Interviewer: How does a nanobody hold a site where greasy side chains lie among acidic ones? That is the problem posed by this C-type lectin domain family 4 member E-like protein from Clupeocephala.

The target sequence is: MDEWMESGTSLYYLSATEKTWSESRQDCREKGADLVIINTKEEQEFLTSLKANVWIGLTDSVTEGNWNWVDGKPLTTEYWMAGEPNNVKEEDCVEILGPPKNDEKNWNDRSCDYKRKYVCEK

The starting nanobody is: QVQLVETGGGLVQPGGSLRLSCTASGFTSDVYLLTWYRQAPGKQRELVAVIFAPLSLINYTDSVRGRFTISRDNTKNMVYLQMNSLKPEDTAVYYCNVFGDNSWGQGTQVTVSS

The predicted pose of the binder on its target:
Amino acid sequence: MDEWMESGTSLYYLSATEKTWSESRQDCREKGADLVIINTKEEQEFLTSLKANVWIGLTDSVTEGNWNWVDGKPLTTEYWMAGEPNNVKEEDCVEILGPPKNDEKNWNDRSCDYKRKYVCEK
Amino acid sequence: QVQLVETGGGLVQPGGSLRLSCTASGFTSDVYLLTWYRQAPGKQRELVAVIFAPLSLINYTDSVRGRFTISRDNTKNMVYLQMNSLKPEDTAVYYCNVFGDNSWGQGTQVTVSS
């Protein structure tokens, strides 16, 4: 099975294993990529279709409350689940929640130390 | 509730072609990651191809790359697998499914034999 899924100008890799956010980012960067950045509704829908809890490339660990993508750009379009981000201290990383959460607004902030599958994009 | 029915299998000589069809009903949108799997006798079911139409995202397992083509016709709720240059190793029951779904149809038998 090829590890990378091709879409137009992007390649996506869904991990087989779970890692912390930082370990996930490091694995993506070792593959010449970074954690996924969601730019379009279609990308959000694709990630939701994987039916897994996955890390994405969004964090506020540099400045609490200021969410930035891994490429340094600020958050614009958001897909937070209701009540999120809940601003619990030290929940500085963002995951997409899989089942039973099946709607488009499925982002959750969580401790970066939890282990999740992850999606790389290059 | 999504229902998927596979058709188009048959007996074909090595080097031949077949087109498998997957008819889907119960879809309420086009945001599904659709897959073809196959299972040879005595082996585990393996992923063959995937398509996510909204991004034109397509991938294949290495053993079929360049020979098989997955496509989707959203107007007919159809997913196809065009299989060219068939080899005896492609002999299997082929299944169409939504990624991550554990409910399987009957599949369609493909037999590549001289």

Designer: It has to cover the hydrophobic surface while leaving polar groups with partners or water. Every structure and binding effect here is computed, and none is measured. Numbering runs sequentially along each chain, without an antibody scheme.

The target offers helical E42, E43, E45, F46, S49 and L50, beside strand residues M5, E6, S7, Y12 and L14. At the start, the binder's CDR2 spans helix and strand, CDR1 meets the helix, and CDR3 reaches target L50. Each mutant is compared with the parent sequence, meaning the best design so far.

Interviewer: Is predicted binding enhanced by the V31I/I58V mutant?

Designer: No, greatly diminished, with no reliable bound structure. In the parent, CDR1's V31 rests against target E45, and CDR2's I58 makes a backbone-to-backbone hydrogen bond with target E6. One replacement adds a carbon beside an acid and the other removes one, but their effects cannot be separated.

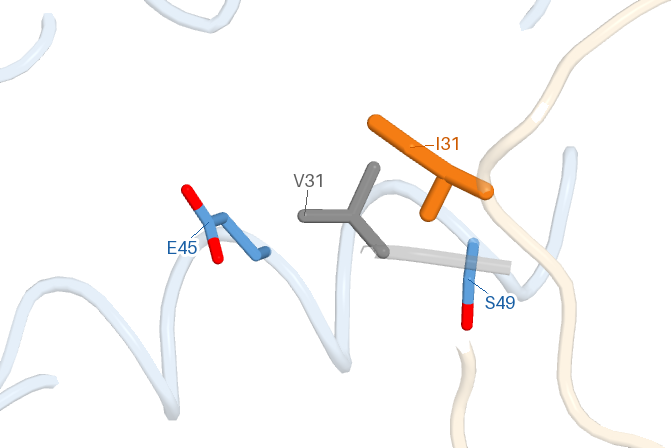
V31I near target E45 and S49, with the old side chain gray, the new one orange and target residues blue. Throughout, dashed lines are the polar contacts of just the one model drawn; only those that persist from model to model count as bonds in the text.

Interviewer: In the computational model, does V50I/S56N tighten or loosen the complex?

Designer: It tightens it, and this becomes the parent sequence. Both positions are in CDR2. V50 only grazes target M5, whereas the longer isoleucine packs against it, a plausible hydrophobic gain. N56, like the serine, just brushes target E6 and S7. Binder L57 gains contact with target E6, while L55 loses target F46. The credit belongs to the pair.

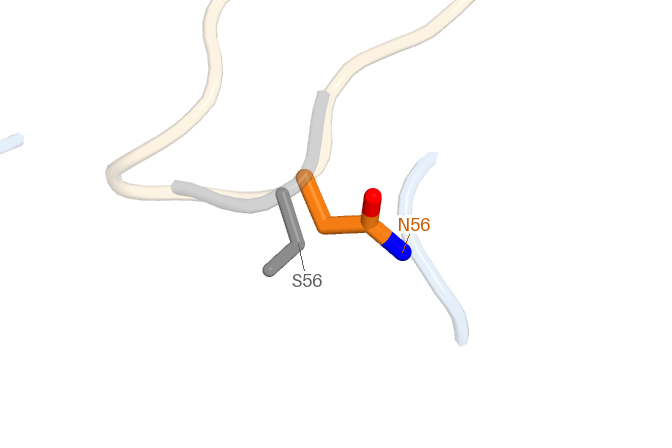
S56N, with no target residue close enough to draw.

Interviewer: Would T28E/N56G be expected to tighten or loosen the grip?

Designer: Loosen it. CDR1 position 28 has no lasting target contact either way, and G56 still skims target E6 and S7. Binder L55 even gains packing on target Y12 and F46, so the contacts do not explain the loss.

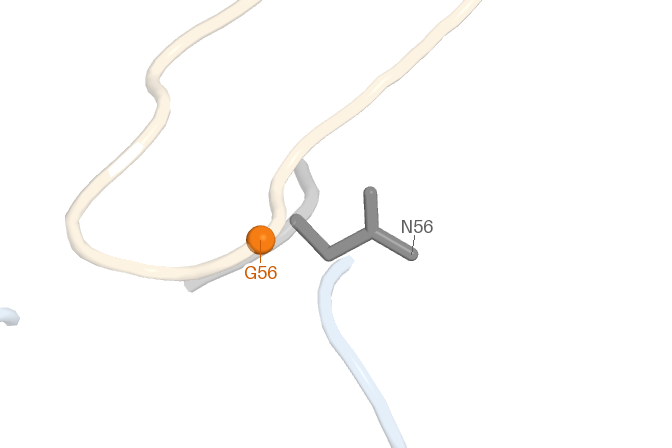
N56G, with no target residue near enough to show.

Interviewer: Does N59R/V98I enhance predicted binding?

Designer: No, it falls sharply, and the model cannot place the binder with confidence. CDR2's N59 hydrogen-bonds to the backbone of target D2 and W4 and lies against M5, while CDR3's V98 hardly reaches target K51. A long, charged arginine may fit poorly, but the isoleucine could also be responsible.

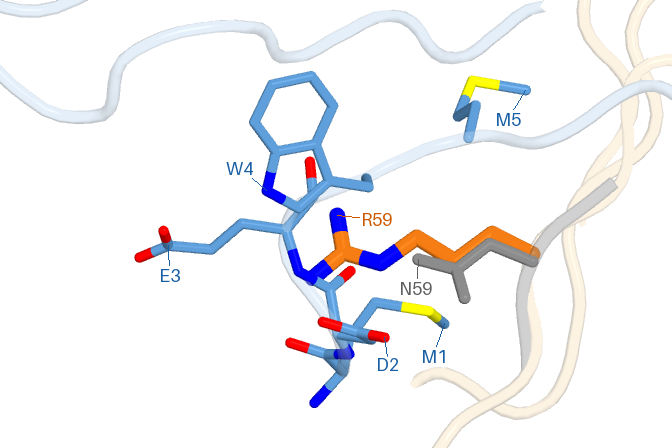
N59R laid onto the earlier design's pose, beside target M1, D2, E3, W4 and M5.

Interviewer: Does I50Q/N56Y tighten or loosen the modelled complex?

Designer: It loosens it severely, leaving no dependable pose. Glutamine puts a polar amide where I50 packs on target M5, and tyrosine puts a large ring at the edge of target E6 and S7. Either might be costly.

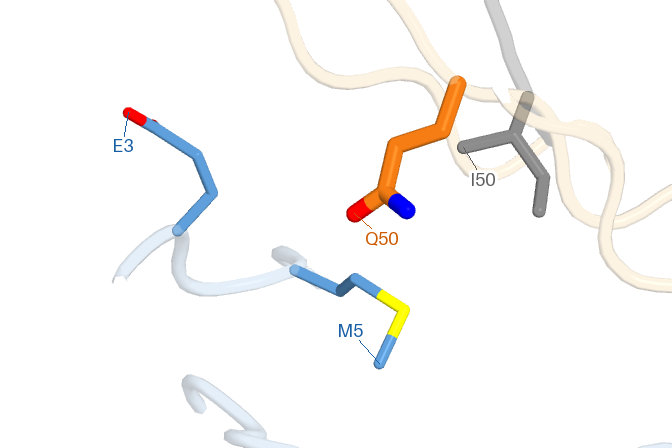
I50Q beside target E3 and M5.

Interviewer: Would L34M/I50V strengthen or weaken the predicted grip?

Designer: Weaken it greatly, with no convincing placement. Valine shortens the side chain that meets target M5, yet the starting design docks with valine there. That casts suspicion on the combination, or on CDR1's L34, which has no steady target contact but may support the binder's fold.

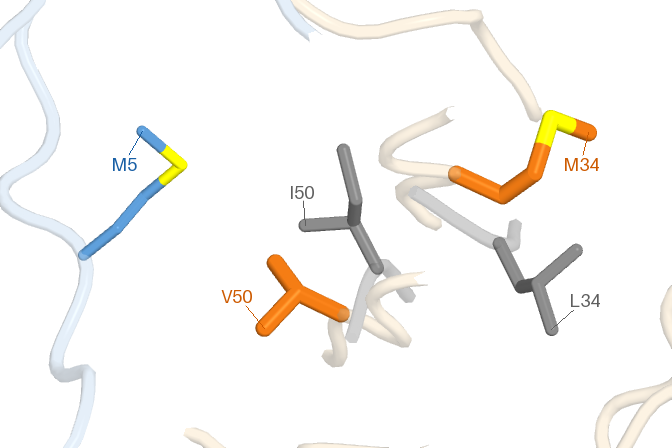
I50V and L34M, with target M5.

Interviewer: Is computed binding enhanced by F52V/P54K?

Designer: No, drastically diminished, and the pose becomes uncertain. In CDR2, F52 lies against target E45 and F46, and P54 lightly touches target E42. Losing the aromatic surface, the proline's rigidity or both could outweigh any attraction between lysine and the nearby acids.

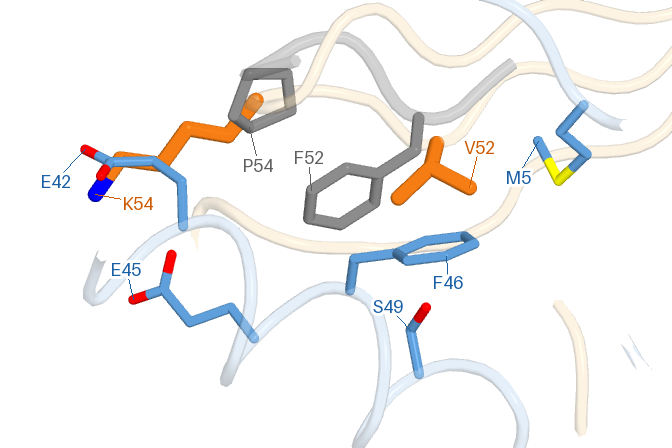
F52V/P54K laid onto the earlier design's pose, with target M5, E42, E45, F46 and S49.

Interviewer: In the model, does L33Y tighten or loosen the complex?

Designer: It loosens it greatly, and no trustworthy pose remains. CDR1's L33 sits just within reach of target M5, F46, S49 and L50. That may look like room to fill, but tyrosine's rigid ring and hydroxyl probably do not fit this mostly hydrophobic space.

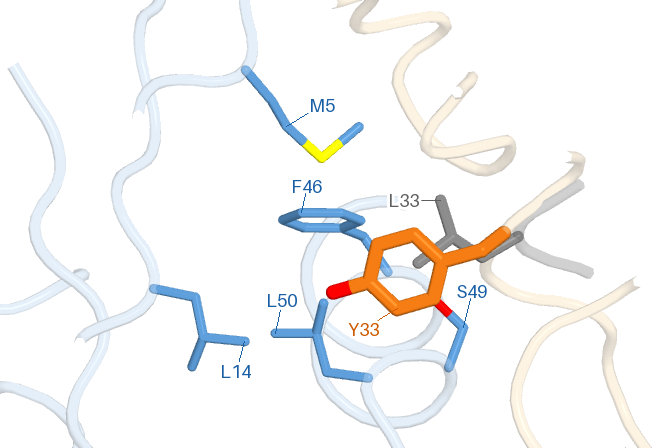
L33Y laid onto the earlier design's pose, among target M5, L14, F46, S49 and L50.

Interviewer: Would P54G/N56G be expected to tighten or loosen the hold?

Designer: Loosen it badly, with no settled docking. Both parent residues touch the target only lightly, P54 at E42 and N56 at E6 and S7. An earlier mutant keeps its pose with G56, so I suspect that losing the proline, or having two glycines, leaves CDR2 too flexible.

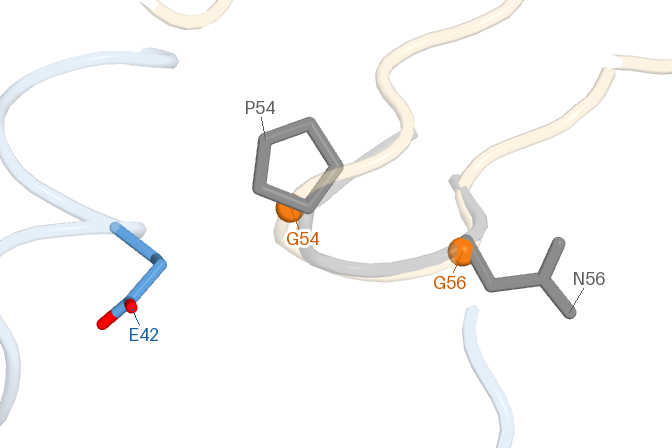
N56G and P54G, with target E42.

Interviewer: Is predicted binding enhanced by N59A?

Designer: Yes, enhanced, and it becomes the parent sequence. Alanine gives up the hydrogen bonds to the backbone of target D2 and W4 but stays against M5. Binder L55 regains target F46, and L57 loses its packing on target E6. Framework R65 forms a salt bridge with target E3, although binder D62 also comes near that like charge. Perhaps the asparagine's bonds hold the target's N-terminal segment in a less favorable arrangement.

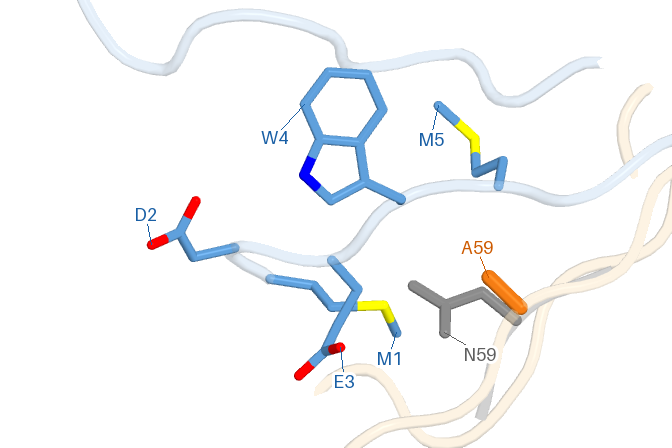
N59A beside target M1, D2, E3, W4 and M5.

Interviewer: Does N56I tighten or loosen the computed complex?

Designer: It loosens it. Both residues merely skim target E6 and S7, so the contacts offer no explanation. Asparagine may suit an exposed turn better than a hydrophobic, beta-branched residue does.

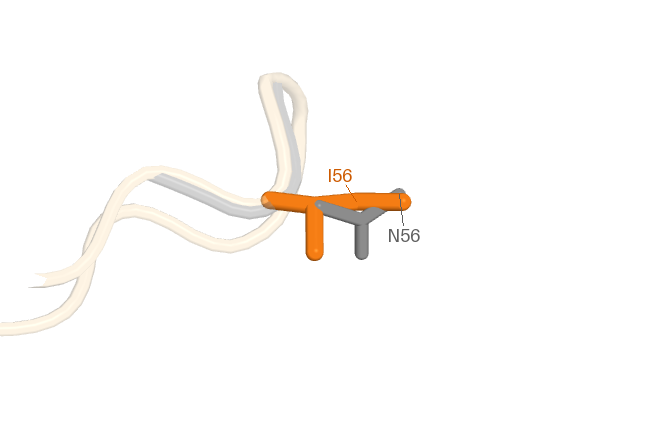
N56I, with no target residue within drawing range.

Interviewer: Would V31S/I58L tighten or loosen the modelled grip?

Designer: Tighten it, giving a new parent sequence. S31 keeps the packing against target E45 and adds a hydrogen bond, which valine's side chain cannot donate to a carboxylate. L58 retains the backbone bond with target E6. The serine offers the more visible explanation, but neither replacement is tested alone.

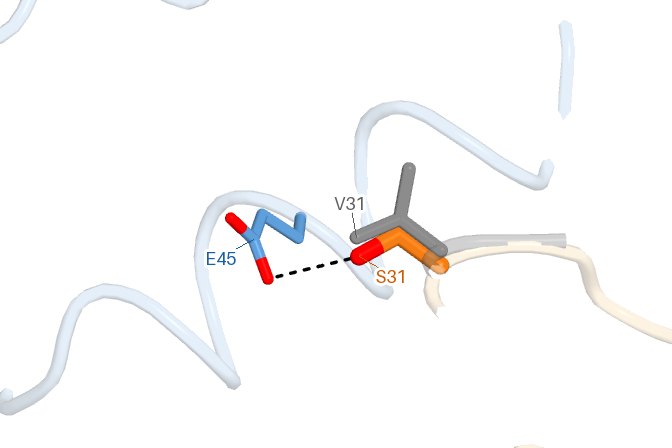
V31S beside target E45.

Interviewer: Is binding predicted to be enhanced by L58R?

Designer: No, essentially unaltered, so L58 stays. Arginine makes the same backbone bond with target E6 and gains no salt bridge. This position seems to work mainly through its main chain.

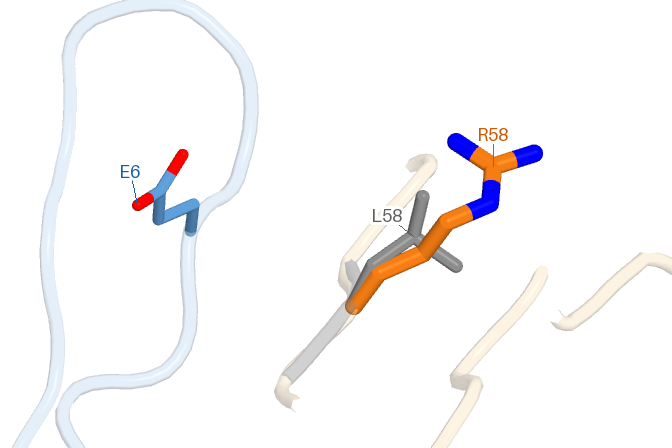
L58R beside target E6.

Interviewer: In the model, does L55V/D101E tighten or loosen the complex?

Designer: It loosens it greatly. V55 keeps the backbone hydrogen bond to target S7 and the packing on E42, but loses leucine's reach to E43 and F46. Binder S31 also stops packing on target E45. At CDR3 position 101, either acid forms a salt bridge with target K51. The shorter side chain at 55 is therefore the likelier cause, though it is not isolated.

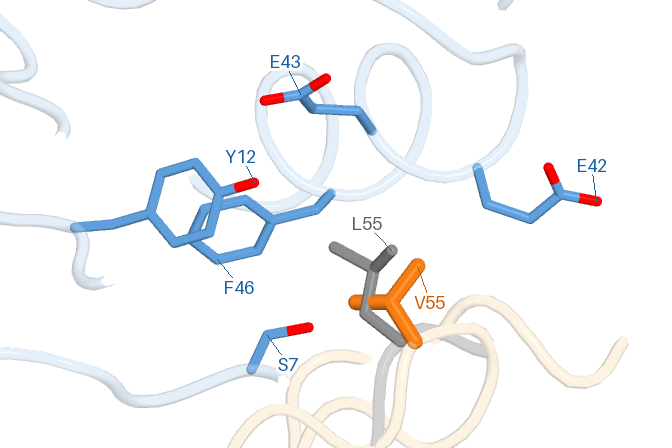
L55V with target S7, Y12, E42, E43 and F46.

Interviewer: Would L33V be expected to tighten or loosen the grip?

Designer: Loosen it. Leucine packs on target F46 in this parent. Valine touches both F46 and S49, and binder S31 gains a backbone hydrogen bond to target S49, so the added contacts do not account for the result. With tyrosine also faring poorly, leucine's size and shape seem the best match of the three.

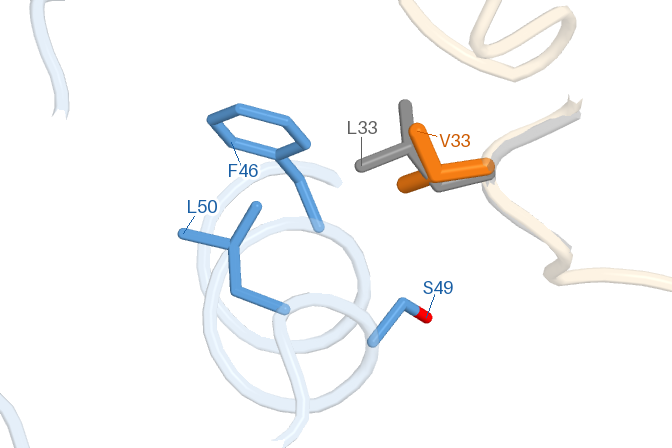
L33V with target F46, S49 and L50.

Interviewer: Does L57Y/D101N enhance computed binding?

Designer: No, it drops steeply, with no credible bound arrangement. CDR2's L57 nestles among target M5, S7, Y12 and F46, where tyrosine may be too bulky. Asparagine at 101 also removes the charge that pairs with target K51. Either change could matter.

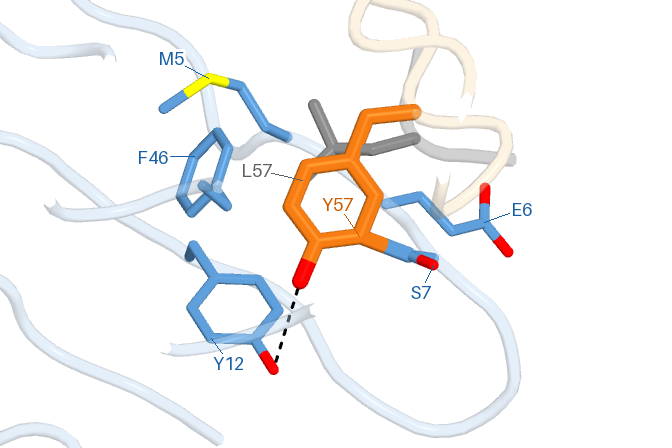
L57Y with target M5, E6, S7, Y12 and F46.

Interviewer: Does F52W/L57P tighten or loosen the modelled complex?

Designer: It loosens it severely, and the binder finds no reliable position. Tryptophan enlarges the ring lying against target E45 and F46. Proline gives up leucine's reach and could distort the backbone next to binder L58's bond with target E6. Their shares are unknown.

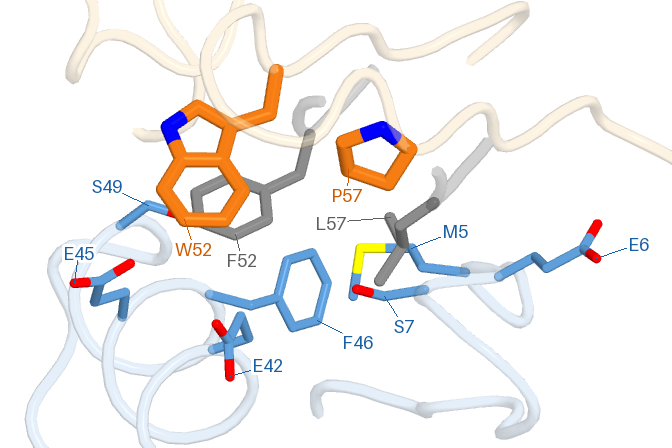
F52W/L57P with target M5, E6, S7, E42, E45, F46 and S49.

Interviewer: Would A59W tighten or loosen the predicted hold?

Designer: Neither, likely, so alanine stays. Tryptophan keeps target M5 and adds packing on E3, while binder F99 gains a backbone hydrogen bond to target K51 and loses contact with target L14. There appears to be room for bulk at 59, but no net reward.

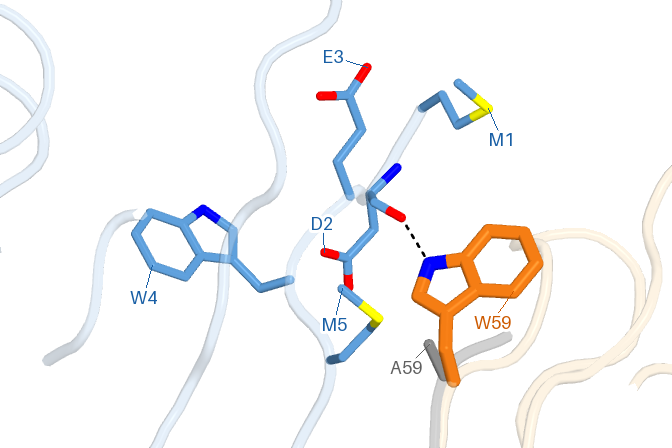
A59W beside target M1, D2, E3, W4 and M5.

Interviewer: Which design comes out best overall?

Designer: The one carrying V31S/V50I/S56N/I58L/N59A. Its predicted binding is far better than the start's, and its interface is modelled with confidence.

Its sequence is: QVQLVETGGGLVQPGGSLRLSCTASGFTSDSYLLTWYRQAPGKQRELVAIIFAPLNLLAYTDSVRGRFTISRDNTKNMVYLQMNSLKPEDTAVYYCNVFGDNSWGQGTQVTVSS

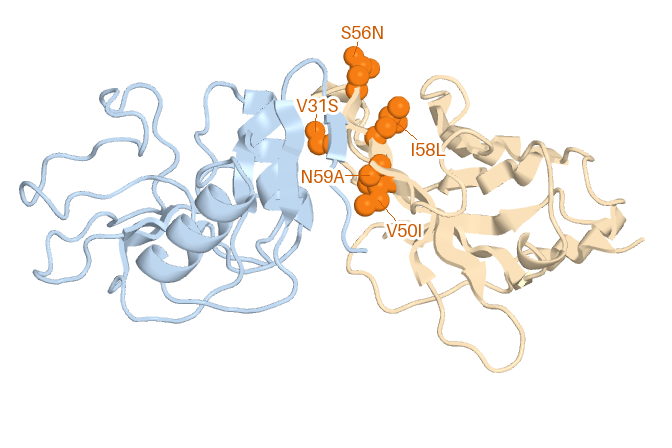
The final complex, with the target pale blue, the binder pale orange and side chains that differ from the start as orange spheres.

Interviewer: What does this target want from a binder?

Designer: The predictions favor a closely fitted hydrophobic patch around target F46, made by binder L33, F52, L55 and L57. Binder L47 and I50 meet target M1 in the final model, A59 meets target M5, and F99 covers target L14 and L50. Backbone hydrogen bonds from binder 55 and 58 to target S7 and E6 secure CDR2, with proline at 54 and asparagine at 56 probably shaping the loop.

Around that patch, they favor a small hydrogen-bond donor at 31 for target E45, and the complementary charges of binder R65 and D101 for target E3 and K51. Position 58 accepts leucine or arginine, and 59 accepts alanine or tryptophan.

They argue against resizing the central hydrophobic residues or putting glycines into the CDR2 turn, though much of that evidence comes from paired replacements. Extra contacts alone are no guarantee of better predicted binding.